The target is a condensation domain-containing protein from Adineta steineri, possibly just one domain of it: MTYQVISTLPLLGVERYCCLDGGWSTIAHAAHMSGNYSILIRNASTALQCLLKRHSRMRTRLRVDSNQYFLDNLQYNSEQLSSDLFFSAIEISNESWQEIVERRCNQDPYSNNGTVIFPMFHFMLLYYSQQSDDQLFHLVLFQNHCVSDGISGFILINEFLTLATTSNSLEISEPLNTEILPLLG

The starting binder is a 120-residue nanobody: EVQLVESGGGLVQPGGSLRLSCTTSTSIFRKLELGWYRQAPGKQRELVASINTRGSPYYADSMKGRFTISRDNARNTVFLEMNNLTTEDTAVYYCNALDLPRGKEAKMYWGQGTQVTVSS

Predicted complex (target, then binder):
């Protein structure tokens, strides 16, 4: 798999403060919602492709080379930046939503033999098995701390929801509330 | 593992009607949410209608009142009835199934598509 790199930022000196932990910190933002979450699942790919075009920070990877850290900005390419990399929907059954989020935040973010973190963000929809169309669910945005100060997690969640419901904005209510999870790291 | 086969597409004049069908042999049909998407040349694929496991339909705003989705669980079939067709409805129509399994990630399955052409 070969991504096209547009630009690279070497992480040198103290002004790269958020990445001093080597990219191990993950921030989670959660929205507690109700409504027809299956429509959100069905529209997620389109919404994510719009976000990926719009925000170069979402096409950023952390790369380690000879104990040196780099942030690579990748060229947008819808075939290489598959929406499945950035979105998942999981039914809650034997765990609380908080336990699922905590486990994801503590997951080793590195891939490719410990040399790359990519993607550096992920939307996770957590839903319950219910019989009504007013179903409770949680939309959680995970961001690596190295890229989190470019765009607020609440702004991204709202933008994603707006894009996923723009041409079909029925059945999904405005978020009932938004919770900020503690930073993990 | 879920294979979807569409039929019923074709050529129709503006103002005409068409009925699309999609069948599968899966044993989990009753647990699938079913839908129809379409893709016109040069455009992104878009949701047209969906129907949940309880038979409740959803329609995109532009299709409301003209299209009807229904399902027959005994025959593992989902239908899309399209009325008052215009040239803007010309597209490849795809059957879709959404599986929301317990404790696992949601999965989508796609048919091969059937062409609908509305022209005078």
């Amino acid at each position: 798999m070969t991504y096209q790199v547009i630009s690279t930022l070497p992480l040198l000196g103290v002004e790269r403060y958020c990445c001093l932990d080597g990219g191990w910190s993950t921030i989670a933002h959660a929205a507690h919602m109700s409504g027809n979450y299956s429509i959100l699942i069905r529209n997620a790919s389109t919404a994510l492709q719009c976000l990926l075009k719009r925000h170069s920070r979402m096409r950023t990877r952390l790369r380690v080379d000879s104990n040196q850290y780099f942030l690579d900005n990748l060229q947008y390419n819808s075939e290489q930046l598959s929406s499945d990399l950035f979105f998942s929907a999981i039914e809650i059954s034997n765990e609380s939503w908080q336990e699922i989020v905590e486990r994801r935040c503590n997951q080793d973010p590195y891939s490719n033999n410990g040399t790359v973190i990519f993607p550096m963000f992920h939307f996770m929809l957590l839903y319950y098995s219910q019989q009504s169309d007013d179903q409770l669910f949680h939309l959680v945005l995970f961001q690596n701390h190295c890229v989190s100060d470019g765009i607020s997690g609440f702004i991204l969640i709202n933008e994603f929801l707006t894009l996923a419901t723009t041409s079909n904005s029925l059945e999904i209510s405005e978020p009932l509330n938004t919770e900020i999870l503690p930073l993990l790291g | 593992e879920v294979q979807l086969v569409e039929s019923g597409g074709g050529l129709v004049q503006p103002g005409g009607s068409l009925r699309l069908s999609c069948t599968t042999s899966t044993s989990i049909f009753r647990k699938l949410e079913l839908g129809w998407y379409r893709q016109a040349p040069g455009k992104q694929r878009e949701l047209v209608a969906s129907i949940n496991t309880r038979g409740s339909p959803y329609y995109a705003d532009s299709m409301k009142g003209r299209f009807t989705i229904s399902r027959d669980n005994a025959r593992n079939t989902v239908f899309l009835e399209m009325n008052n067709l215009t040239t803007e409805d010309t597209a490849v129509y795809y059957c879709n199934a959404l599986d929301l399994p317990r404790g696992k990630e949601a999965k989508m399955y796609w048919g091969q598509g059937t062409q609908v052409t509305v022209s005078s």

The site includes the target's helical residues S38, I39, I41 and R42, its strand residues A89 to E91 and Y127, and loops around Q131 and N168. Numbering runs sequentially along each chain, not by an antibody scheme. All structures and binding effects here are computed, not measured.

Round 1 tries L34→F, S56→P and L98→P, which are predicted to leave the nanobody binding less tightly. L98, in CDR3, rests against target S38 and R42, while L34 and S56 only graze the target. The variant has no reliable pose. Proline may cost packing or constrain the loops, but no single change can be blamed.

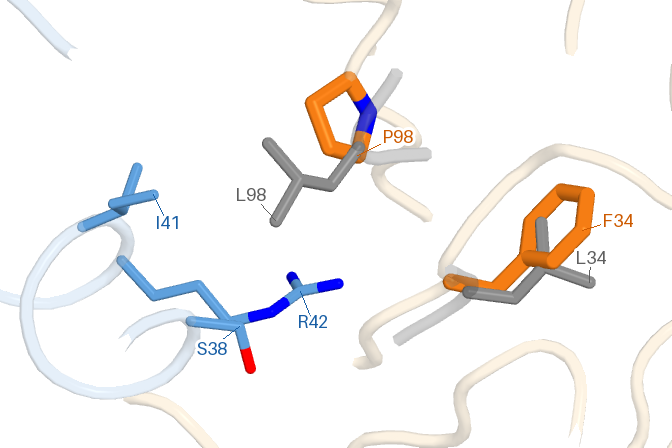
L98→P and L34→F are overlaid on the earlier pose near target S38, I41 and R42, with old side chains gray, new ones orange and target residues blue. Only one of the repeated predictions is pictured each time, with dashes for its possible hydrogen bonds; some don't hold up in repeat predictions, and the text doesn't count them.

In round 2, the E33→D variant is predicted to outperform the starting design. This CDR1 position keeps its hydrogen bond to target S38 and its backbone hydrogen bond to R42, and adds a salt bridge to R42. The shorter side chain may hold its charge more steadily by the arginine. Binder S56 also gains a hydrogen bond to target D133. D33 is carried forward.

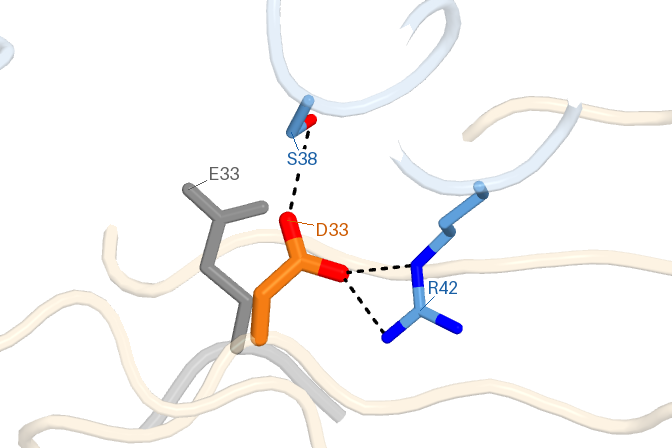
E33→D is shown with target S38 and R42.

Round 3 combines N96→T, L98→F and G103→E, and all told, predicted binding is far weaker. Binder N96 hydrogen-bonds to target R42, and L98 lies against S38, I41 and R42. No convincing pose emerges, perhaps because a shorter polar group and a bulkier ring disturb the fit around the arginine.

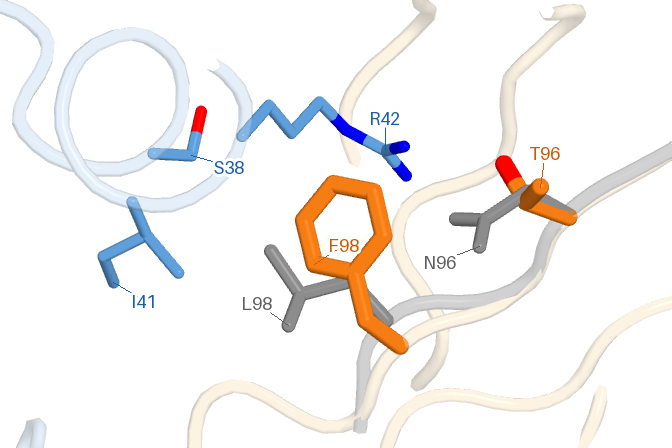
L98→F and N96→T are overlaid on the earlier pose near target S38, I41 and R42.

With L34→F, P101→L and E105→D in round 4, computed binding comes out far weaker than for the best design so far. Of these residues, only E105 makes substantial contact, against target I90. Aspartate has less carbon chain to offer there, but without a dependable pose the cause stays open.

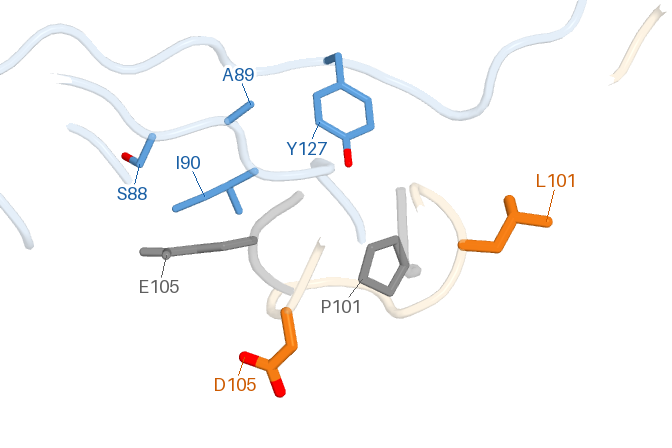
E105→D and P101→L are overlaid on the earlier pose near target S88, A89, I90 and Y127.

Round 5 tests E105→K alone, and per the model, binding moves sharply downward. The complex loses its well-defined pose. Lysine could in principle lie against target I90 as glutamate does, so the reversed charge or the loop's shape may matter. The contacts do not say which.

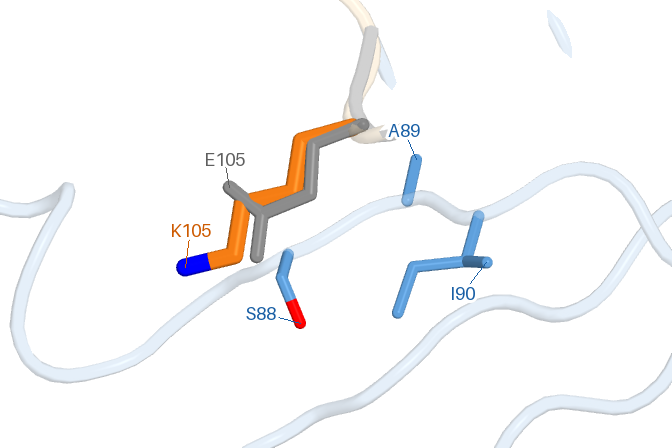
E105→K is shown with target S88, A89 and I90.

Round 6 brings S56→T and M108→F, which probably leave the nanobody binding more tightly, as modelled. In CDR2, T56 keeps the hydrogen bond to target D133 and adds packing against it. In CDR3, F108 covers target I41 and R42 as methionine did, but with a flat, rigid ring. Binder Y37 loses a hydrogen bond to the backbone of target R42. Both changes are kept.

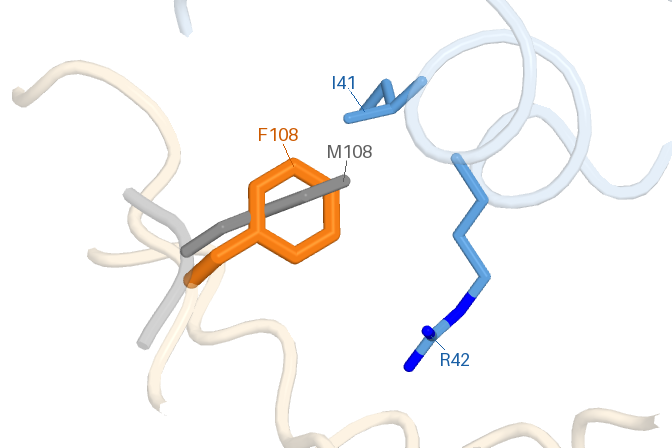
M108→F is shown with target I41 and R42.

In round 7, the R54→K variant is predicted to perform worse than the best design so far. The CDR2 arginine lies along target Q130, Q131 and S132 and hydrogen-bonds to the Q131 backbone, whereas lysine only touches Q131. Binder R102 and A106 also lose their backbone hydrogen bonds to the target strand. Positive charge alone seems a poor substitute for the broad guanidinium group.

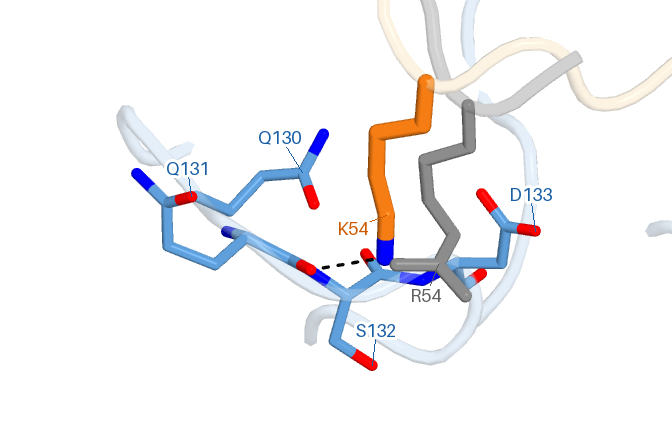
R54→K is shown with target Q130, Q131, S132 and D133.

Round 8 introduces I28→Q, P101→G and K104→R, and all told, the variant is expected to bind more strongly. Position 28 makes no lasting contact with either side chain, and position 101 still only skims target E91 and Y127. R104, however, forms a backbone-to-backbone hydrogen bond with target E91. Glycine may let CDR3 settle against the strand, though the credit cannot be divided. All three changes stay.

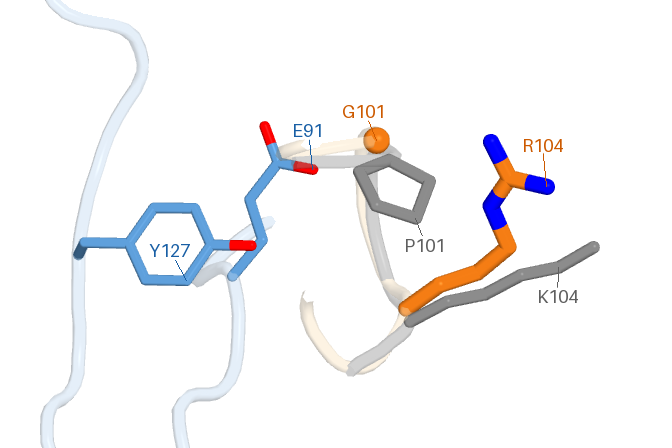
K104→R and P101→G are shown with target E91 and Y127.

With G35→L, Y58→L and R104→K in round 9, predicted binding comes out far weaker. The variant, which cannot be placed with confidence, gives up the ring that rests on target I39 and N168. It also adds bulk near target R42 and alters the residue paired with E91. Any of these could contribute.

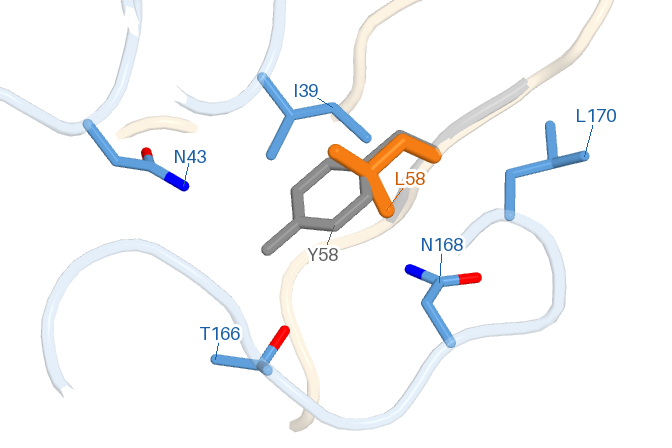
Y58→L is overlaid on the earlier pose near target I39, N43, T166, N168 and L170.

Round 10 makes the single reversal F108→M, and modelled binding moves steeply downward. Methionine still contacts target I41 and R42, while binder R54 loses its packing on target Q131. The contacts hardly explain so large a drop, but the result isolates the value of phenylalanine. Its ring plausibly suits both the greasy isoleucine and the flat arginine.

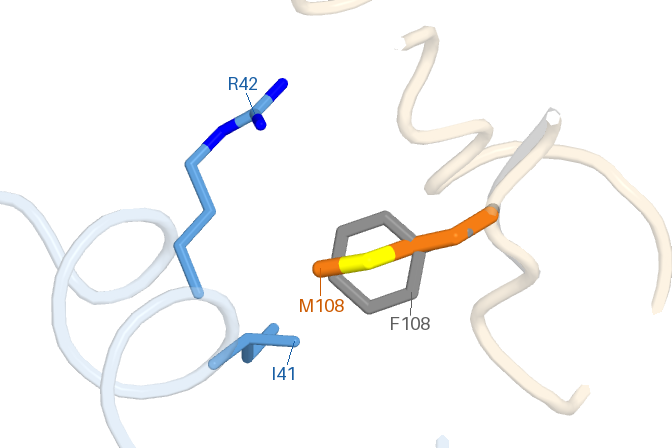
F108→M is shown with target I41 and R42.

Round 11 pairs S50→D with Y58→H, which are predicted to leave the nanobody binding much less tightly. No credible pose remains. An acid might seem attractive where S50 touches target R42, but burying a charge can be costly. Histidine also offers target I39 a smaller, more polar ring.

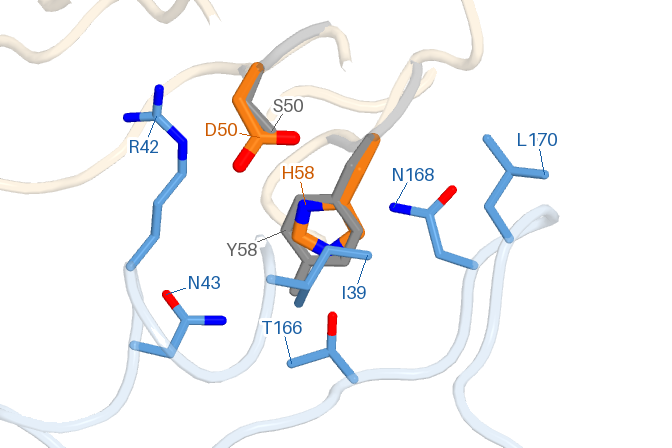
Y58→H and S50→D are overlaid on the earlier pose near target I39, R42, N43, T166, N168 and L170.

In round 12, the G35→I and Y58→F variant performs far worse in the prediction than the best design so far. The nanobody docks differently, with I35 against target I155 and F58 against target H55, R57 and I151. Crowding near target R42 or loss of the tyrosine hydroxyl might dislodge the earlier pose.

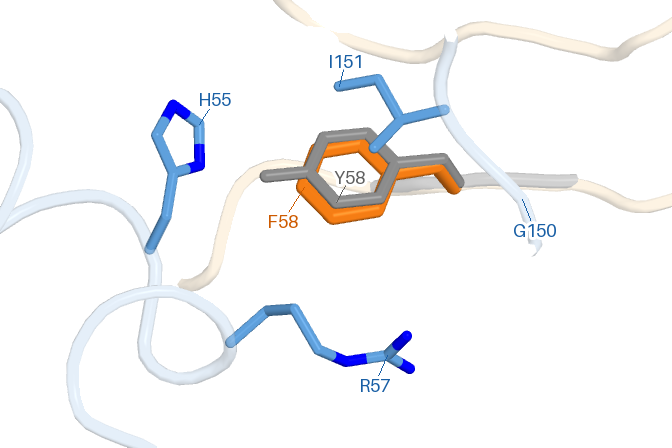
Y58→F is shown near target H55, R57, G150 and I151, with the old binder laid onto the new pose.

Round 13 applies D33→G and L34→Y, and all told, computed binding is far weaker. The pose becomes uncertain. Glycine removes the carboxylate that engages target S38 and R42, a likely cost, although the larger neighbour at position 34 may contribute.

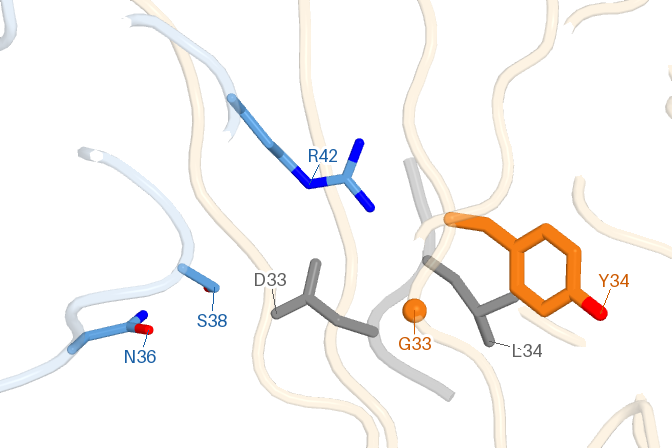
D33→G and L34→Y are shown with target N36, S38 and R42.

With Y58→H, Y59→W and L98→W in round 14, expected binding comes out far weaker. Binder Y58 and the Y59 backbone normally hold target N168, while L98 fits against I41 and R42. Disturbing both patches may be why no stable placement appears.

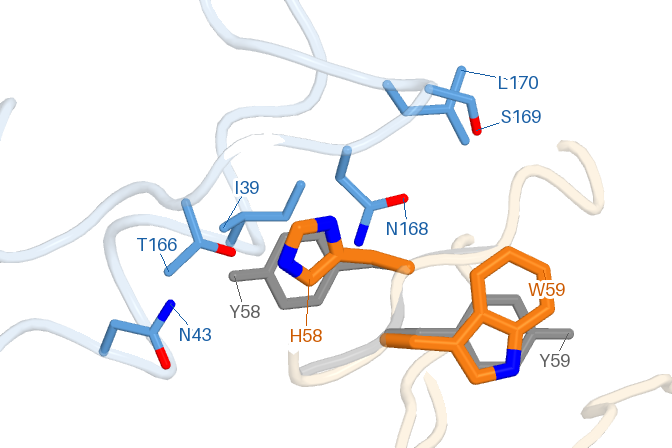
Y58→H and Y59→W are overlaid on the earlier pose near target I39, N43, T166, N168, S169 and L170.

Round 15 makes D99→N, R104→K and F108→Q, and per the model, binding moves far downward. The pose shifts. K104 now meets target D84 and L85, while Q108 leaves I41 and R42 to hydrogen-bond with the E91 backbone. Position 99 remains without lasting contact. The result fits a need for a ring at 108, without isolating it.

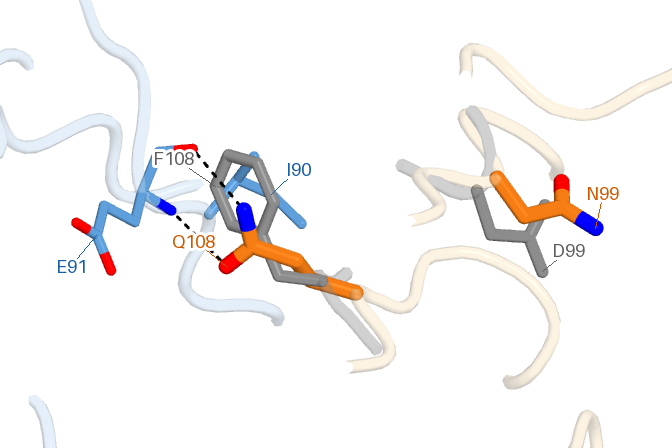
F108→Q and D99→N are shown near target I90 and E91, with the old binder laid onto the new pose.

Round 16 tries L34→Y and R102→H, which probably loosen binding, according to the prediction. Y34 only brushes target R42, as leucine did. H102 keeps the backbone hydrogen bond to target E91 but loses the packing, suggesting that a long, positive side chain suits this glutamate better.

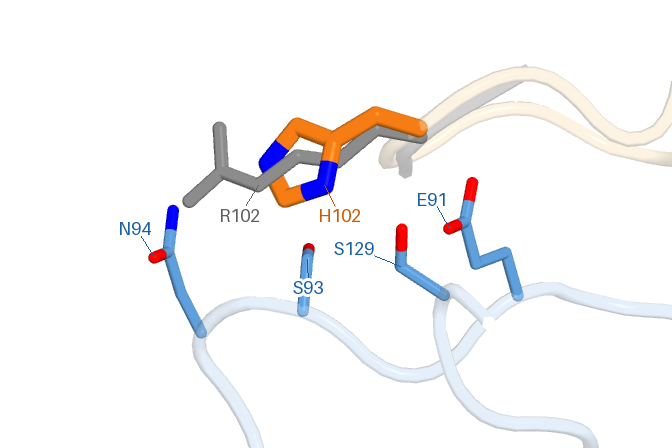
R102→H is shown with target E91, S93, N94 and S129.

In round 17, the variant carrying D33→E and G101→P is predicted to perform far worse than the best design so far. E33 keeps the hydrogen bonds and even the salt bridge to target R42, so that bridge alone cannot explain aspartate's earlier advantage. P101 makes little contact. Elsewhere, binder R54 releases target Q131 and binder L100 leaves target Y37, hinting that these reversals alter how the loops sit.

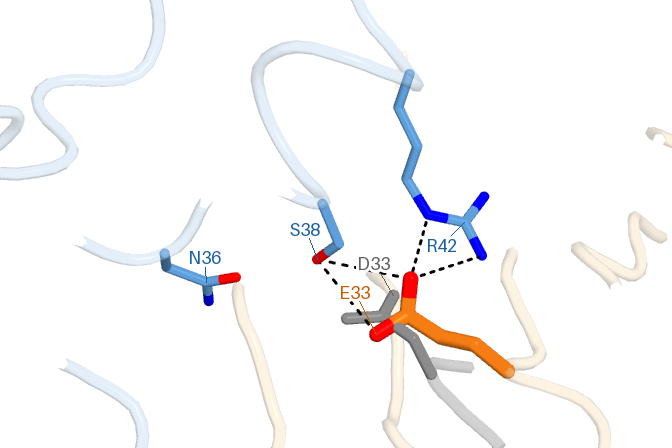
D33→E is shown with target N36, S38 and R42.

Round 18 combines N52→L, P57→F and Y58→N, and all told, the variant is predicted to bind far more weakly. No trustworthy pose is found. The changes replace a polar residue against target N36, a proline near L170 and the ring on I39 and N168, so both the shape and the contacts of CDR2 may suffer.

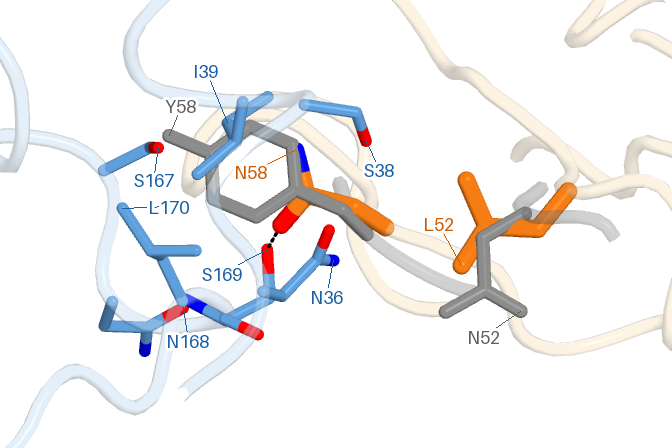
Y58→N and N52→L are shown with target N36, S38, I39, S167, N168, S169 and L170.

The best design overall comes from round 8 and carries I28→Q, E33→D, S56→T, P101→G, K104→R and M108→F. It is predicted to bind far better than the start, with moderate confidence in its interface: EVQLVESGGGLVQPGGSLRLSCTTSTSQFRKLDLGWYRQAPGKQRELVASINTRGTPYYADSMKGRFTISRDNARNTVFLEMNNLTTEDTAVYYCNALDLGRGREAKFYWGQGTQVTVSS

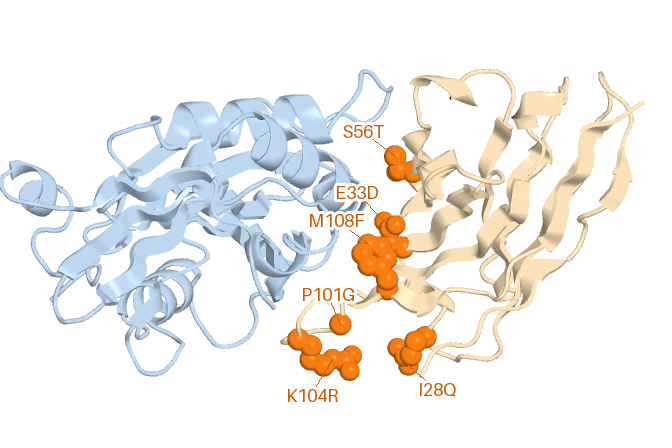
The final complex shows the target in pale blue, the binder in pale orange and the side chains that differ from the start as orange spheres.

The predictions favor a binder that surrounds target R42. A short acid at binder position 33 engages both S38 and R42, binder Y37 and N96 supply hydrogen bonds, and L47 and S50 lie alongside. L98 and an aromatic F108 cover the arginine together with target I41.

On one flank, the predictions favor CDR3 backbone bonding to target A89 and E91, in a loop with glycine at 101, arginines at 102 and 104, and glutamate at 105. Across CDR2, they favor arginine at 54 for the Q131 loop, a hydroxyl at 56 for D133, and tyrosine at 58 for I39 and N168.

The clearest changes to avoid, each tested alone, are lysine at 54 or 105 and methionine at 108. Added bulk at 34 or 35 and replacements of Y58 or L98 also fare poorly in the predictions, but only in combinations, so those cautions are less certain.